Trials on a nanobody against a DUF3168 domain-containing protein from Halomonas

The target is a DUF3168 domain-containing protein from Halomonas, and the binder is a nanobody of 119 residues. The site poses a mixed chemical problem. Target strands offer a greasy stretch, Phe104, Leu105 and Leu106, beside Ile112, and a neighboring loop adds the aromatic residues Tyr25, Trp27 and Tyr28. Charge is scattered among them: Arg26 and Arg43 are positive, while Glu50, Glu52 and Glu109 are negative. A binder has to cover the nonpolar surface, pair with the charges, and meet strands whose backbones can also hydrogen-bond. All structures and outcomes described here were computed; none was measured in the laboratory.

Target sequence: MSALDLLNNHLAGLPALDGVQRIFYRWYDEDVAQGAPPFLLLRPDGGGIENELMQQPDVRLAVCFDYPHECDAAINAIKDFLIQNHTAPGVCNFEILASPTGPFLLNNERNISQMTVRVWT

Starting nanobody: EVQLLESGGGLVQPGGSLRLSCAASGRTSNITIMAWFRQAPGKERELVSEINNGGGKVYADSVKGRFTISRDNSKNTLYLQMNSLKPEDTAVYYCNAEDQSGNRLRNYWGQGTLVTVSS

Structure prediction before any mutation:
């Protein structure tokens, strides 16, 4: 099970993500077009440490909503959840590497906020 | 505002090597991530490898140890060295760039270059 899967499963049922589509790797124009649902993007991020004894790949999370305050609310809810629930089956720590960045404006006038989580397995 | 042009695809025998290039032109100063994706017939486009501005690299499990991503910032060119090629590596390979300029974030895609691994 990949770090993306482990983190995605850990965030299952988080109320702030109710109705938010899960997508992986990259968003495409159709994902951010008018009428698309809000989404949580999970993708790998460079810089993680992997060796025979432990694996700690980095995952970038991004949330996309119509309005900036929705992005702020969602990304901070994820941050607070991970601080309070920093372990899961197969994961000895979910480490938040930096405060969330954004929101950034996309071409279709929707907004995206991001943060990076190191997954210690 | 950013144009990506892939090259270096072709027909190669199993076990062979190819080097893909992606030349970025236009307003390239705000590119933060460059990546290679591939799409085989009837399959979804999948991440092959990416490199960020800090030199951090990601590889798909299926290509680790065989493919090497690198970036030449002086030429704004992304490379993918593909060694020990297998028939399952046959796909159109796409260059991707993420650009962050001020409060805006954009993705750009190239047209793709075909790699065929076959006897």
């Amino acid at each position: 099970m990949s770090a993306l899967d482990l983190l995605n499963n850990h965030l299952a049922g988080l109320p702030a993500l109710d109705g938010v589509q899960r997508i992986f790797y990259r968003w495409y124009d159709e994902d951010v077009a008018q009428g698309a649902p809000p989404f949580l993007l999970l993708r790998p991020d460079g810089g993680g440490i992997e060796n025979e004894l432990m694996q700690q790949p980095d995952v970038r999370l991004a949330v996309c909503f119509d309005y900036p305050h929705e992005c702020d609310a969602a990304i901070n809810a994820i941050k607070d959840f991970l601080i309070q629930n920093h372990t899961a089956p197969g994961v000895c720590n979910f480490e938040i590497l930096a405060s969330p960045t954004g929101p950034f404006l996309l071409n279709n006038e929707r907004n995206i906020s991001q943060m990076t989580v190191r997954v210690w397995t | 505002e950013v144009q990506l042009l892939e090259s270096g695809g072709g027909l190669v025998q199993p076990g062979g090597s190819l080097r893909l290039s992606c030349a970025a032109s236009g307003r390239t100063s705000n590119i933060t991530i460059m990546a290679w994706f591939r799409q085989a017939p009837g399959k979804e486009r999948e991440l092959v490898s990416e490199i960020n501005n800090g030199g951090g690299k990601v590889y798909a499990d299926s290509v680790k140890g065989r493919f090497t991503i690198s970036r030449d910032n002086s030429k704004n060119t992304l490379y993918l060295q593909m060694n020990s090629l297998k028939p399952e590596d046959t796909a159109v390979y796409y260059c991707n760039a993420e650009d962050q300029s001020g409060n805006r974030l954009r993705n750009y895609w190239g047209q793709g270059t075909l790699v065929t691994v076959s006897s």

Residues are numbered sequentially along each chain as shown, not by an antibody scheme. In the starting model, CDR3 lay along the target's 104-107 stretch, the nanobody's Glu50 in CDR2 paired with target Arg26 and Arg43, and framework residues Phe37, Leu47 and Trp109 rested against target Arg26, Tyr25 and Tyr28. This design was the first incumbent, and each trial was compared with the incumbent of its moment.

Trial 1. The replacement was lysine in place of Arg104, in CDR3. The arginine lay against target Leu105 and formed a salt bridge with target Glu109. The replacement was computed to be unfavorable, and the incumbent stayed. Lysine kept the positive charge but only grazed target Leu105, and the salt bridge was gone. The likely reason is the loss of that charge pairing, which a positive charge alone did not preserve.

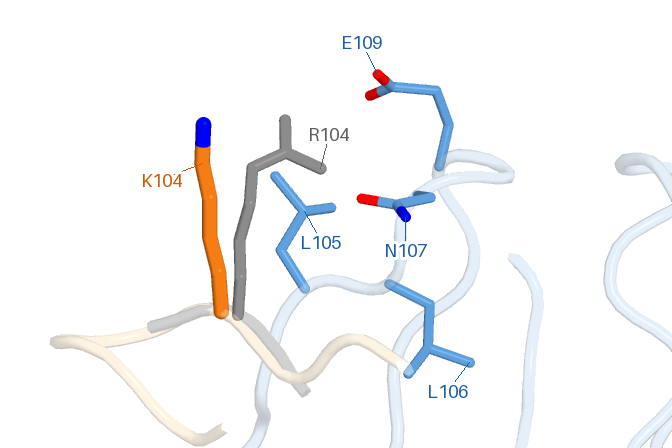
Lysine in place of nanobody Arg104, with target Leu105, Leu106, Asn107 and Glu109; the old side chain is gray, the new one orange and the target's residues blue. Only one of the repeated predictions is pictured each time, with dashes for its possible hydrogen bonds; the discussion ignores those that don't recur across predictions.

Trial 2. Phenylalanine was put in place of Leu105, at the center of CDR3. The leucine side chain sat among target Trp27, Phe104, Leu106 and Ile112, while its backbone hydrogen-bonded with the backbone of target Leu105. The modelled interface deteriorated badly, and the replacement was dropped. The model gave no reliable placement for the new ring, so its contacts cannot be read. Phenylalanine is nonpolar too, so its larger size is the likelier problem.

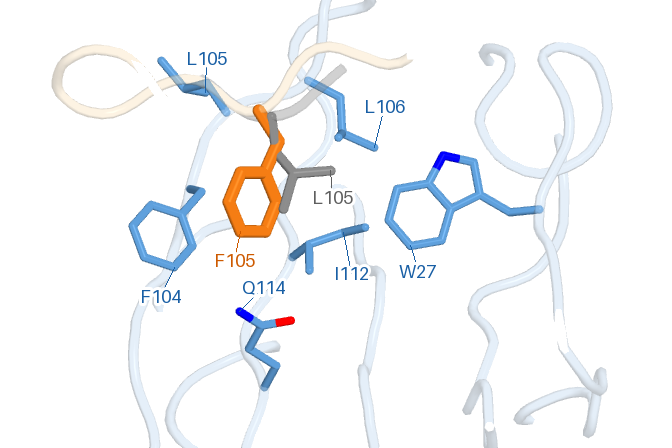
Phenylalanine in place of nanobody Leu105, with target Trp27, Phe104, Leu105, Leu106, Ile112 and Gln114.

Trial 3. Tyrosine took the place of Asn96, at the start of CDR3, where the asparagine hydrogen-bonded to target Arg26 and lay against it. The predicted effect was negative, and the incumbent was kept. The tyrosine turned to target Trp27, making a hydrogen bond and packing there. Elsewhere, the nanobody's Glu50 exchanged its salt bridge with target Arg26 for one with target Arg60, and Trp109 lost its contact with target Tyr28. The bulk of tyrosine may have disturbed the contacts around target Arg26.

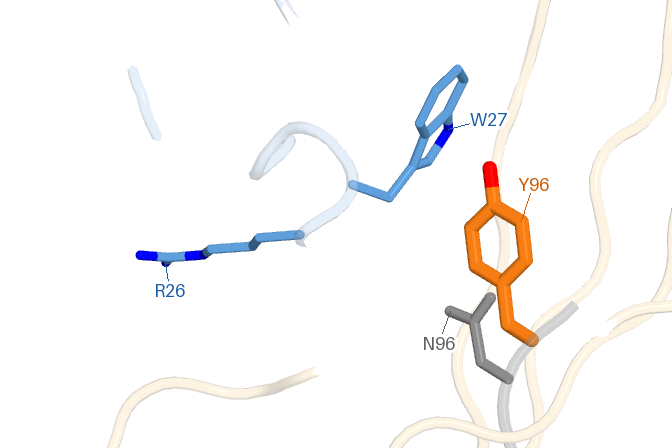
Tyrosine in place of nanobody Asn96, with target Arg26 and Trp27.

Trial 4. Serine was tried in place of Leu105, the same CDR3 residue that sat among target Trp27, Phe104, Leu106 and Ile112. This replacement was predicted to be strongly harmful and was not carried forward. As with phenylalanine, the position of the new side chain was too uncertain for its contacts to be described. Serine is small and polar, so it probably could not fill a place lined by nonpolar target residues.

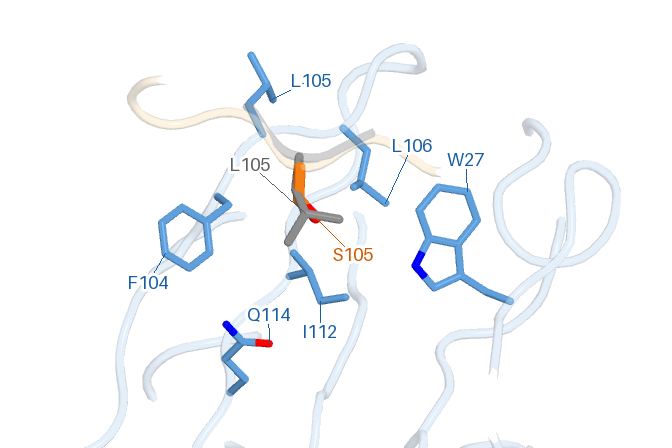
Serine in place of nanobody Leu105, with target Trp27, Phe104, Leu105, Leu106, Ile112 and Gln114.

Trial 5. Aspartate replaced Asn96, again at the residue that hydrogen-bonded to target Arg26. It was expected to reduce affinity, and the incumbent stood. Aspartate is close to asparagine in size and carries a negative charge that might have been thought to suit an arginine. The model did not place it with confidence, however, and the contacts do not explain the result.

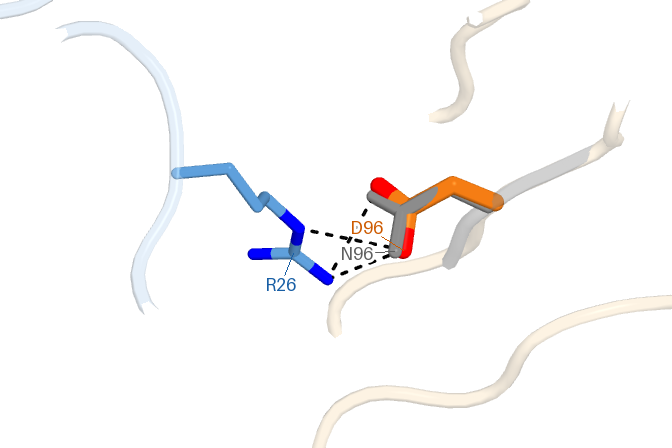
Aspartate in place of nanobody Asn96, with target Arg26.

Trial 6. Tryptophan was placed at Ala35, in CDR1. The alanine was a minor neighbor of target Arg26, making only slight contact. The modelled interface deteriorated sharply, and the alanine was retained. No dependable position emerged for the tryptophan. Exchanging one of the smallest side chains for the largest probably crowded this part of the interface.

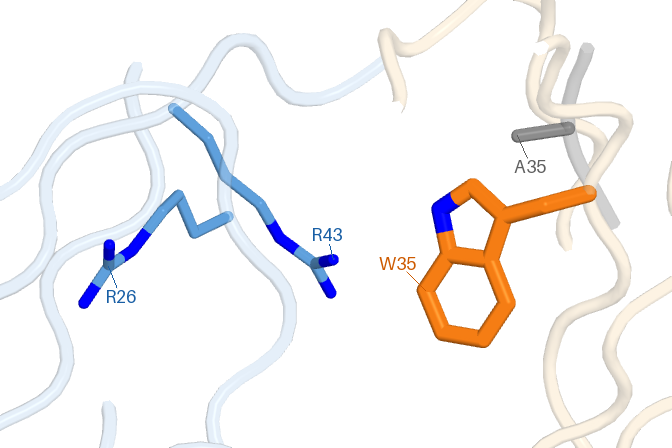
Tryptophan in place of nanobody Ala35, with target Arg26 and Arg43.

Trial 7. Isoleucine was put in place of Leu105, whose side chain still lay among target Trp27, Phe104, Leu106 and Ile112. The replacement was predicted to be helpful, and the design carrying Ile105 became the incumbent. Isoleucine kept the packing on target Trp27, Phe104 and Leu106 and the backbone pairing with target Leu105, though not the contact with target Ile112. Around it, Phe37 gained target Tyr25, Leu47 gained Leu53 and Lys57 gained Glu50, while Val58 lost Pro44 and Gln100 lost Phe104. Isoleucine matches leucine in size and nonpolar character, which fits the retained packing; why it did better is not clear from the contacts.

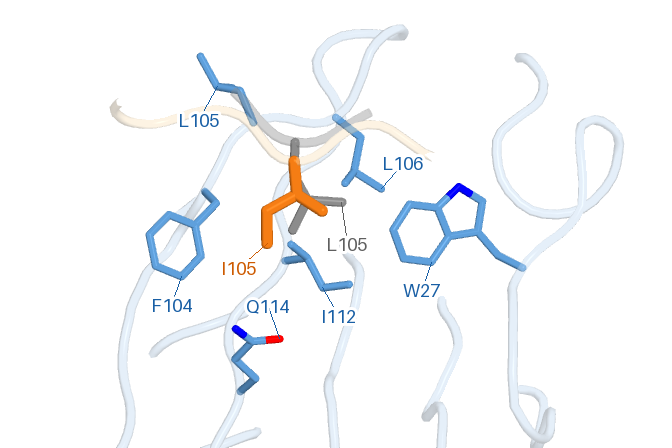
Isoleucine in place of nanobody Leu105, with target Trp27, Phe104, Leu105, Leu106, Ile112 and Gln114.

Trial 8. Serine was put in place of Arg106, the CDR3 neighbor of Ile105. The arginine lay against target Asn107. The modelled interface improved, and Ser106 was carried forward together with Ile105. The serine made only light contact with target Trp27 and Asn107. Nanobody Val58 regained target Pro44, while Asn52 lost a hydrogen bond to the backbone of target Gly46 and Lys64 lost a salt bridge with target Glu52. The arginine had no acidic partner in the model, so a small polar residue may simply suit this place better.

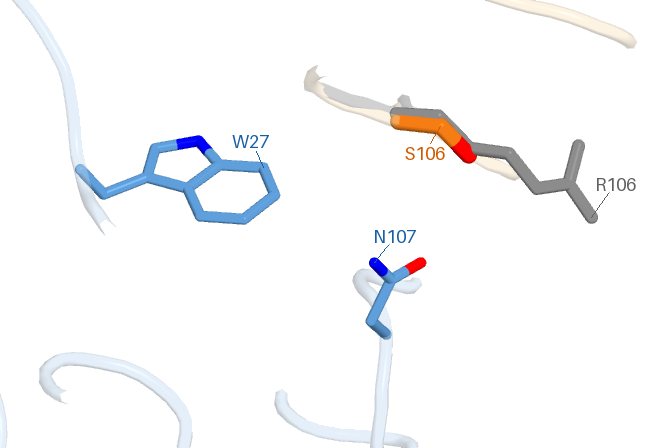
Serine in place of nanobody Arg106, with target Trp27 and Asn107.

Trial 9. Methionine was then tried in place of Ser106, which touched target Trp27 and Asn107 only lightly. It was computed to be unfavorable, and the serine stayed. The methionine did pack against target Asn107, and Asn52 recovered its hydrogen bond to the backbone of target Gly46, but the neighboring Ile105 lost its contact with target Leu106. A long nonpolar side chain beside a polar asparagine was probably a poor match.

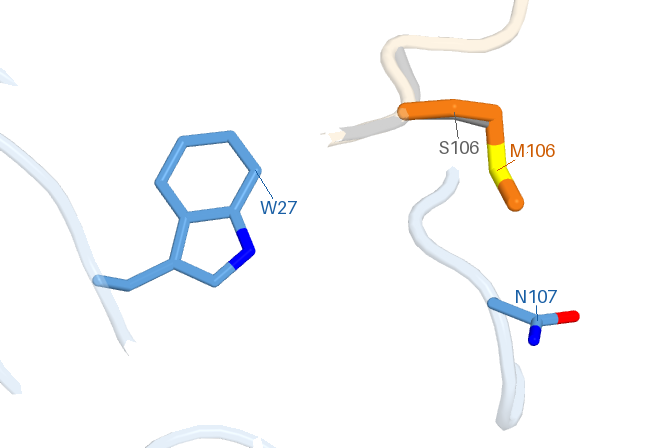
Methionine in place of nanobody Ser106, with target Trp27 and Asn107.

Trial 10. Serine was placed at Gly54, in CDR2, where the glycine came only marginally close to target Gly48. The replacement was predicted to be harmless, with essentially no change, and the incumbent was kept. The serine made the same marginal contact with target Gly48. A small side chain with so little to touch would be expected to matter little.

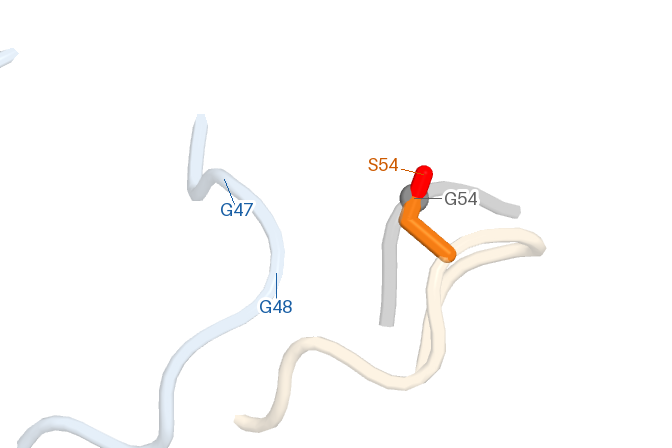
Serine in place of nanobody Gly54, with target Gly47 and Gly48.

Trial 11. Glutamate replaced Arg104. In the incumbent this arginine lay against target Leu105, hydrogen-bonded to the backbone of target Leu106 and formed a salt bridge with target Glu109. The predicted effect was strongly negative, and the arginine remained. Only faint contacts with target Leu105 and Asn107 were left. The replacement put a negative charge where the arginine had paired with a negative target residue, so repulsion from Glu109 is a plausible cause.

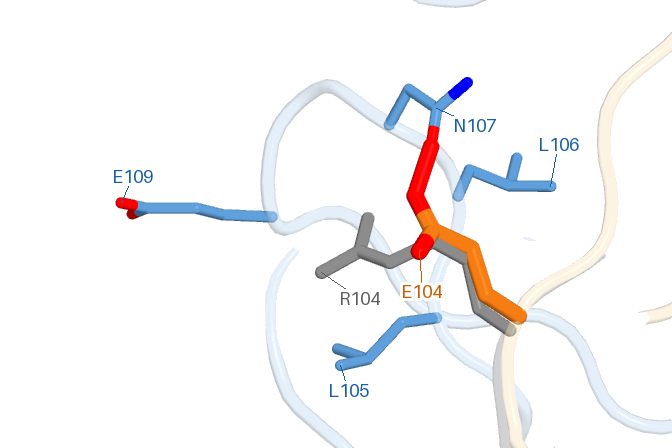
Glutamate in place of nanobody Arg104, with target Leu105, Leu106, Asn107 and Glu109.

Trial 12. Leucine took the place of Gly55, also in CDR2, where the glycine had no lasting contact with the target. This was expected to reduce affinity, and the glycine was kept. The leucine brushed target Gly48 and little else, although Asn52 regained its hydrogen bond to the backbone of target Gly46. A bulky nonpolar side chain with no nonpolar partner probably brought a cost without a return.

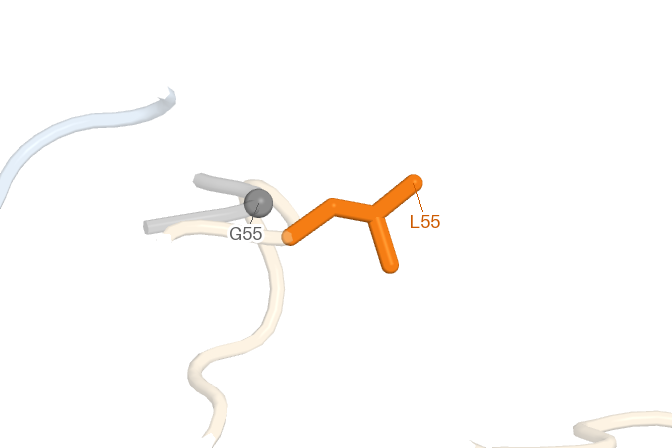
Leucine in place of nanobody Gly55, with no target residue close enough to be drawn.

Trial 13. Histidine was put in place of Asn107, near the end of CDR3. The asparagine packed on target Trp27 and hydrogen-bonded to its backbone. The modelled interface deteriorated markedly, so the incumbent was unchanged. The histidine packed on both target Arg26 and Trp27, but the hydrogen bond disappeared. Gln100 gained target Phe104, while in and near CDR2 Lys57, Val58 and Asp61 lost contacts with target Asn51, Leu53 and Met54 respectively. The missing hydrogen bond is a likely part of the cause.

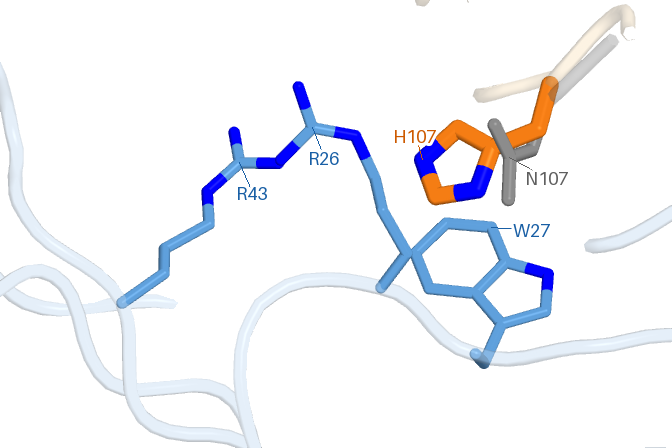
Histidine in place of nanobody Asn107, with target Arg26, Trp27 and Arg43.

Trial 14. Glutamine was tried in place of Asn96, which hydrogen-bonded to target Arg26 and lay against it. The replacement was predicted to be harmful, and the asparagine was retained. Glutamine kept both of those contacts. The losses were distant: Lys57, Val58 and Asp61 again gave up their contacts with target Asn51, Leu53 and Met54. Glutamine has the same chemical group on a longer side chain, so the added length may have fitted less well.

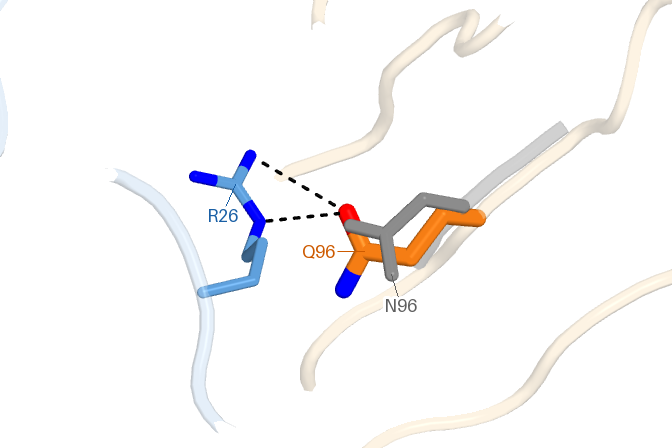
Glutamine in place of nanobody Asn96, with target Arg26.

Trial 15. Methionine was placed at Val58, in CDR2, where the valine packed against target Pro44 and Leu53. It was computed to be very unfavorable, and Val58 stayed. The methionine still met target Pro44 but no longer Leu53. The longer side chain seems to have fitted this nonpolar corner less well than the compact valine.

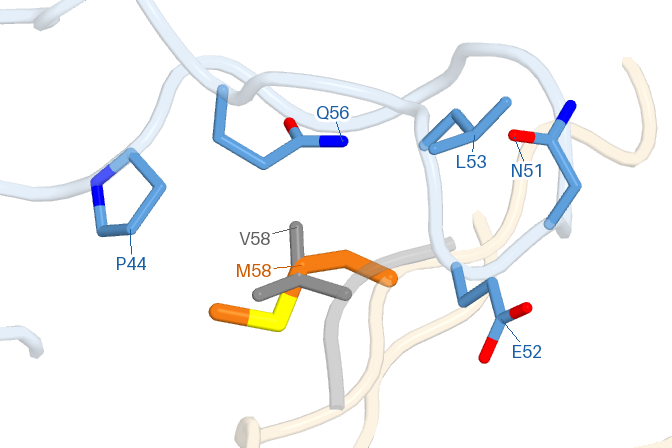
Methionine in place of nanobody Val58, with target Pro44, Asn51, Glu52, Leu53 and Gln56.

Trial 16. Leucine replaced Tyr59, in CDR2. The tyrosine side chain lay against target Glu50, while its backbone paired with the backbones of target Asn51 and Leu53. The predicted effect was neutral, and the incumbent was left as it was. The backbone pairing survived, but the packing on target Glu50 did not. Asp61 gained a hydrogen bond to the backbone of target Leu53, and Lys64 a salt bridge with target Glu52; these gains may have offset the loss.

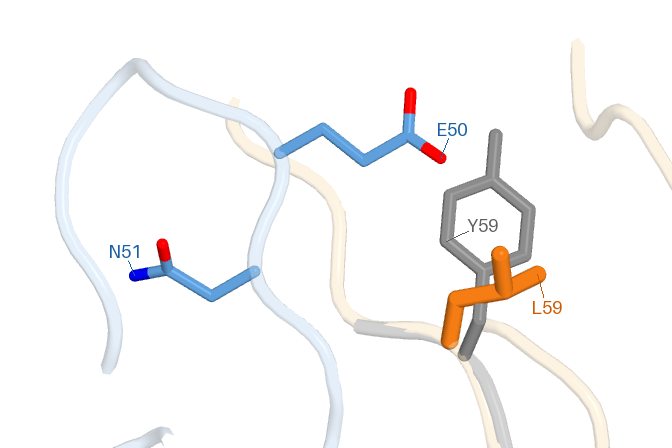
Leucine in place of nanobody Tyr59, with target Glu50 and Asn51.

Trial 17. Tryptophan was put in place of Tyr59, the same CDR2 residue that packed on target Glu50 and paired through its backbone with target Asn51 and Leu53. The replacement was predicted to be helpful, and Trp59 joined Ile105 and Ser106 in a new incumbent. The backbone pairing was kept, and the side chain now packed on target Glu50, Asn51 and Glu52. Lys64 also formed a salt bridge with target Glu52, as it had with leucine. The greater surface of tryptophan, spread over three target residues, is the likely advantage.

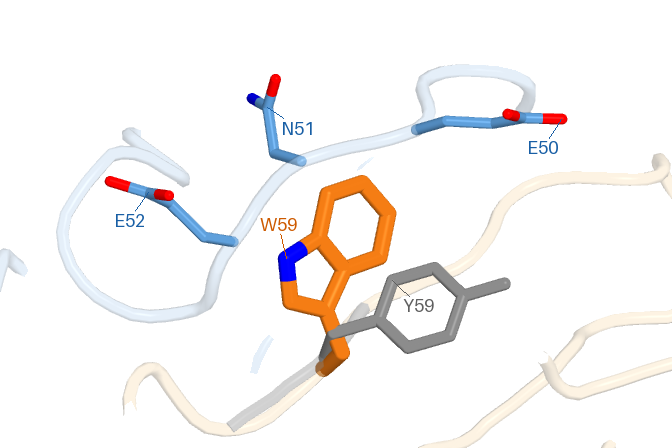
Tryptophan in place of nanobody Tyr59, with target Glu50, Asn51 and Glu52.

Trial 18. Serine was tried in place of Arg104, which packed on target Leu105, hydrogen-bonded to the backbone of target Leu106 and formed the salt bridge with target Glu109. The modelled interface deteriorated, and the arginine was kept. The serine touched target Leu105 and Asn108 only slightly, although Ile105 gained backbone pairing with target Asn107. Being short and uncharged, serine could not replace the salt bridge, which probably accounts for the loss.

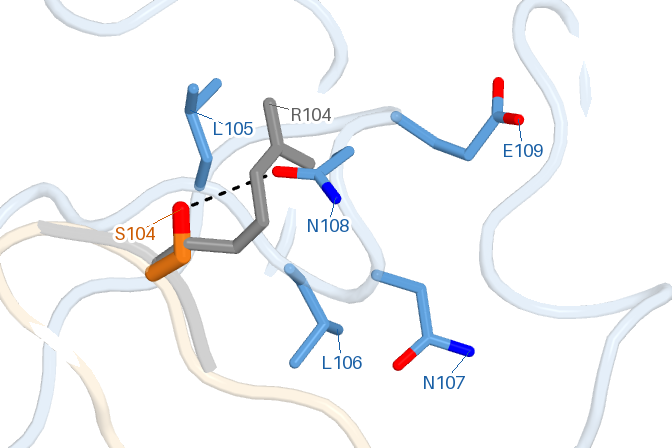
Serine in place of nanobody Arg104, with target Leu105, Leu106, Asn107, Asn108 and Glu109.

The best design overall was therefore the incumbent from trial 17, which differs from the starting nanobody by isoleucine in place of Leu105, serine in place of Arg106 and tryptophan in place of Tyr59. It is predicted to be a far better binder than the start, and its modelled interface is a confident one.

Final nanobody: EVQLLESGGGLVQPGGSLRLSCAASGRTSNITIMAWFRQAPGKERELVSEINNGGGKVWADSVKGRFTISRDNSKNTLYLQMNSLKPEDTAVYYCNAEDQSGNRISNYWGQGTLVTVSS

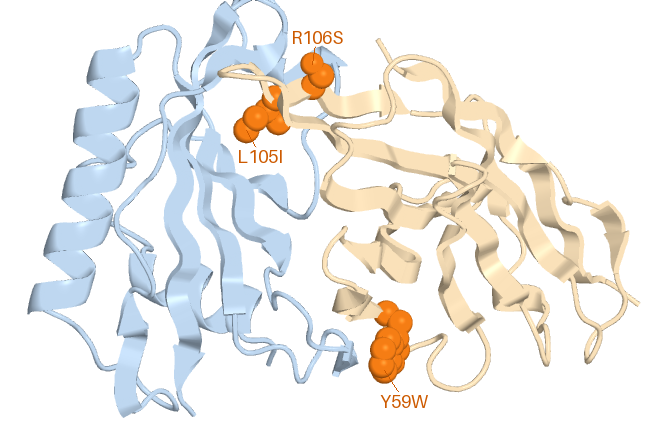
The whole final complex, with the target in pale blue, the nanobody in pale orange and the side chains that differ from the start as orange spheres.

What does this target want from a binder? The predictions favor a CDR3 that lies along target residues 104-107 with a medium-sized, nonpolar side chain at nanobody position 105, among target Trp27, Phe104 and Leu106. Isoleucine was preferred to leucine there, and both phenylalanine and serine were predicted to be much worse. Next to it, position 104 calls for arginine, which pairs with target Glu109; lysine, serine and glutamate all lost that pairing, and the reversed charge of glutamate had a large predicted cost. At position 106 the predictions favor small, polar serine over arginine or methionine.

At the edges of CDR3, asparagine was the best residue tried at both 96 and 107. At 96 it meets target Arg26, but neither a negative charge nor a longer side chain with the same contacts did as well, so the contacts alone do not explain the preference. At 107 it hydrogen-bonds to the backbone of target Trp27, which histidine failed to do.

In CDR2, a broad aromatic side chain at position 59 is favored over target Glu50, Asn51 and Glu52, and compact valine at 58 beside target Pro44 and Leu53. The things to avoid are bulk at Ala35 or Gly55, negative charge near target Glu109, and long side chains where a short one already fits. Other modelled contacts, such as the salt bridges from nanobody Glu50 to target Arg26 and from Glu98 to target Arg43, look sensible for the charges involved, but no replacement tested them, so their importance remains open.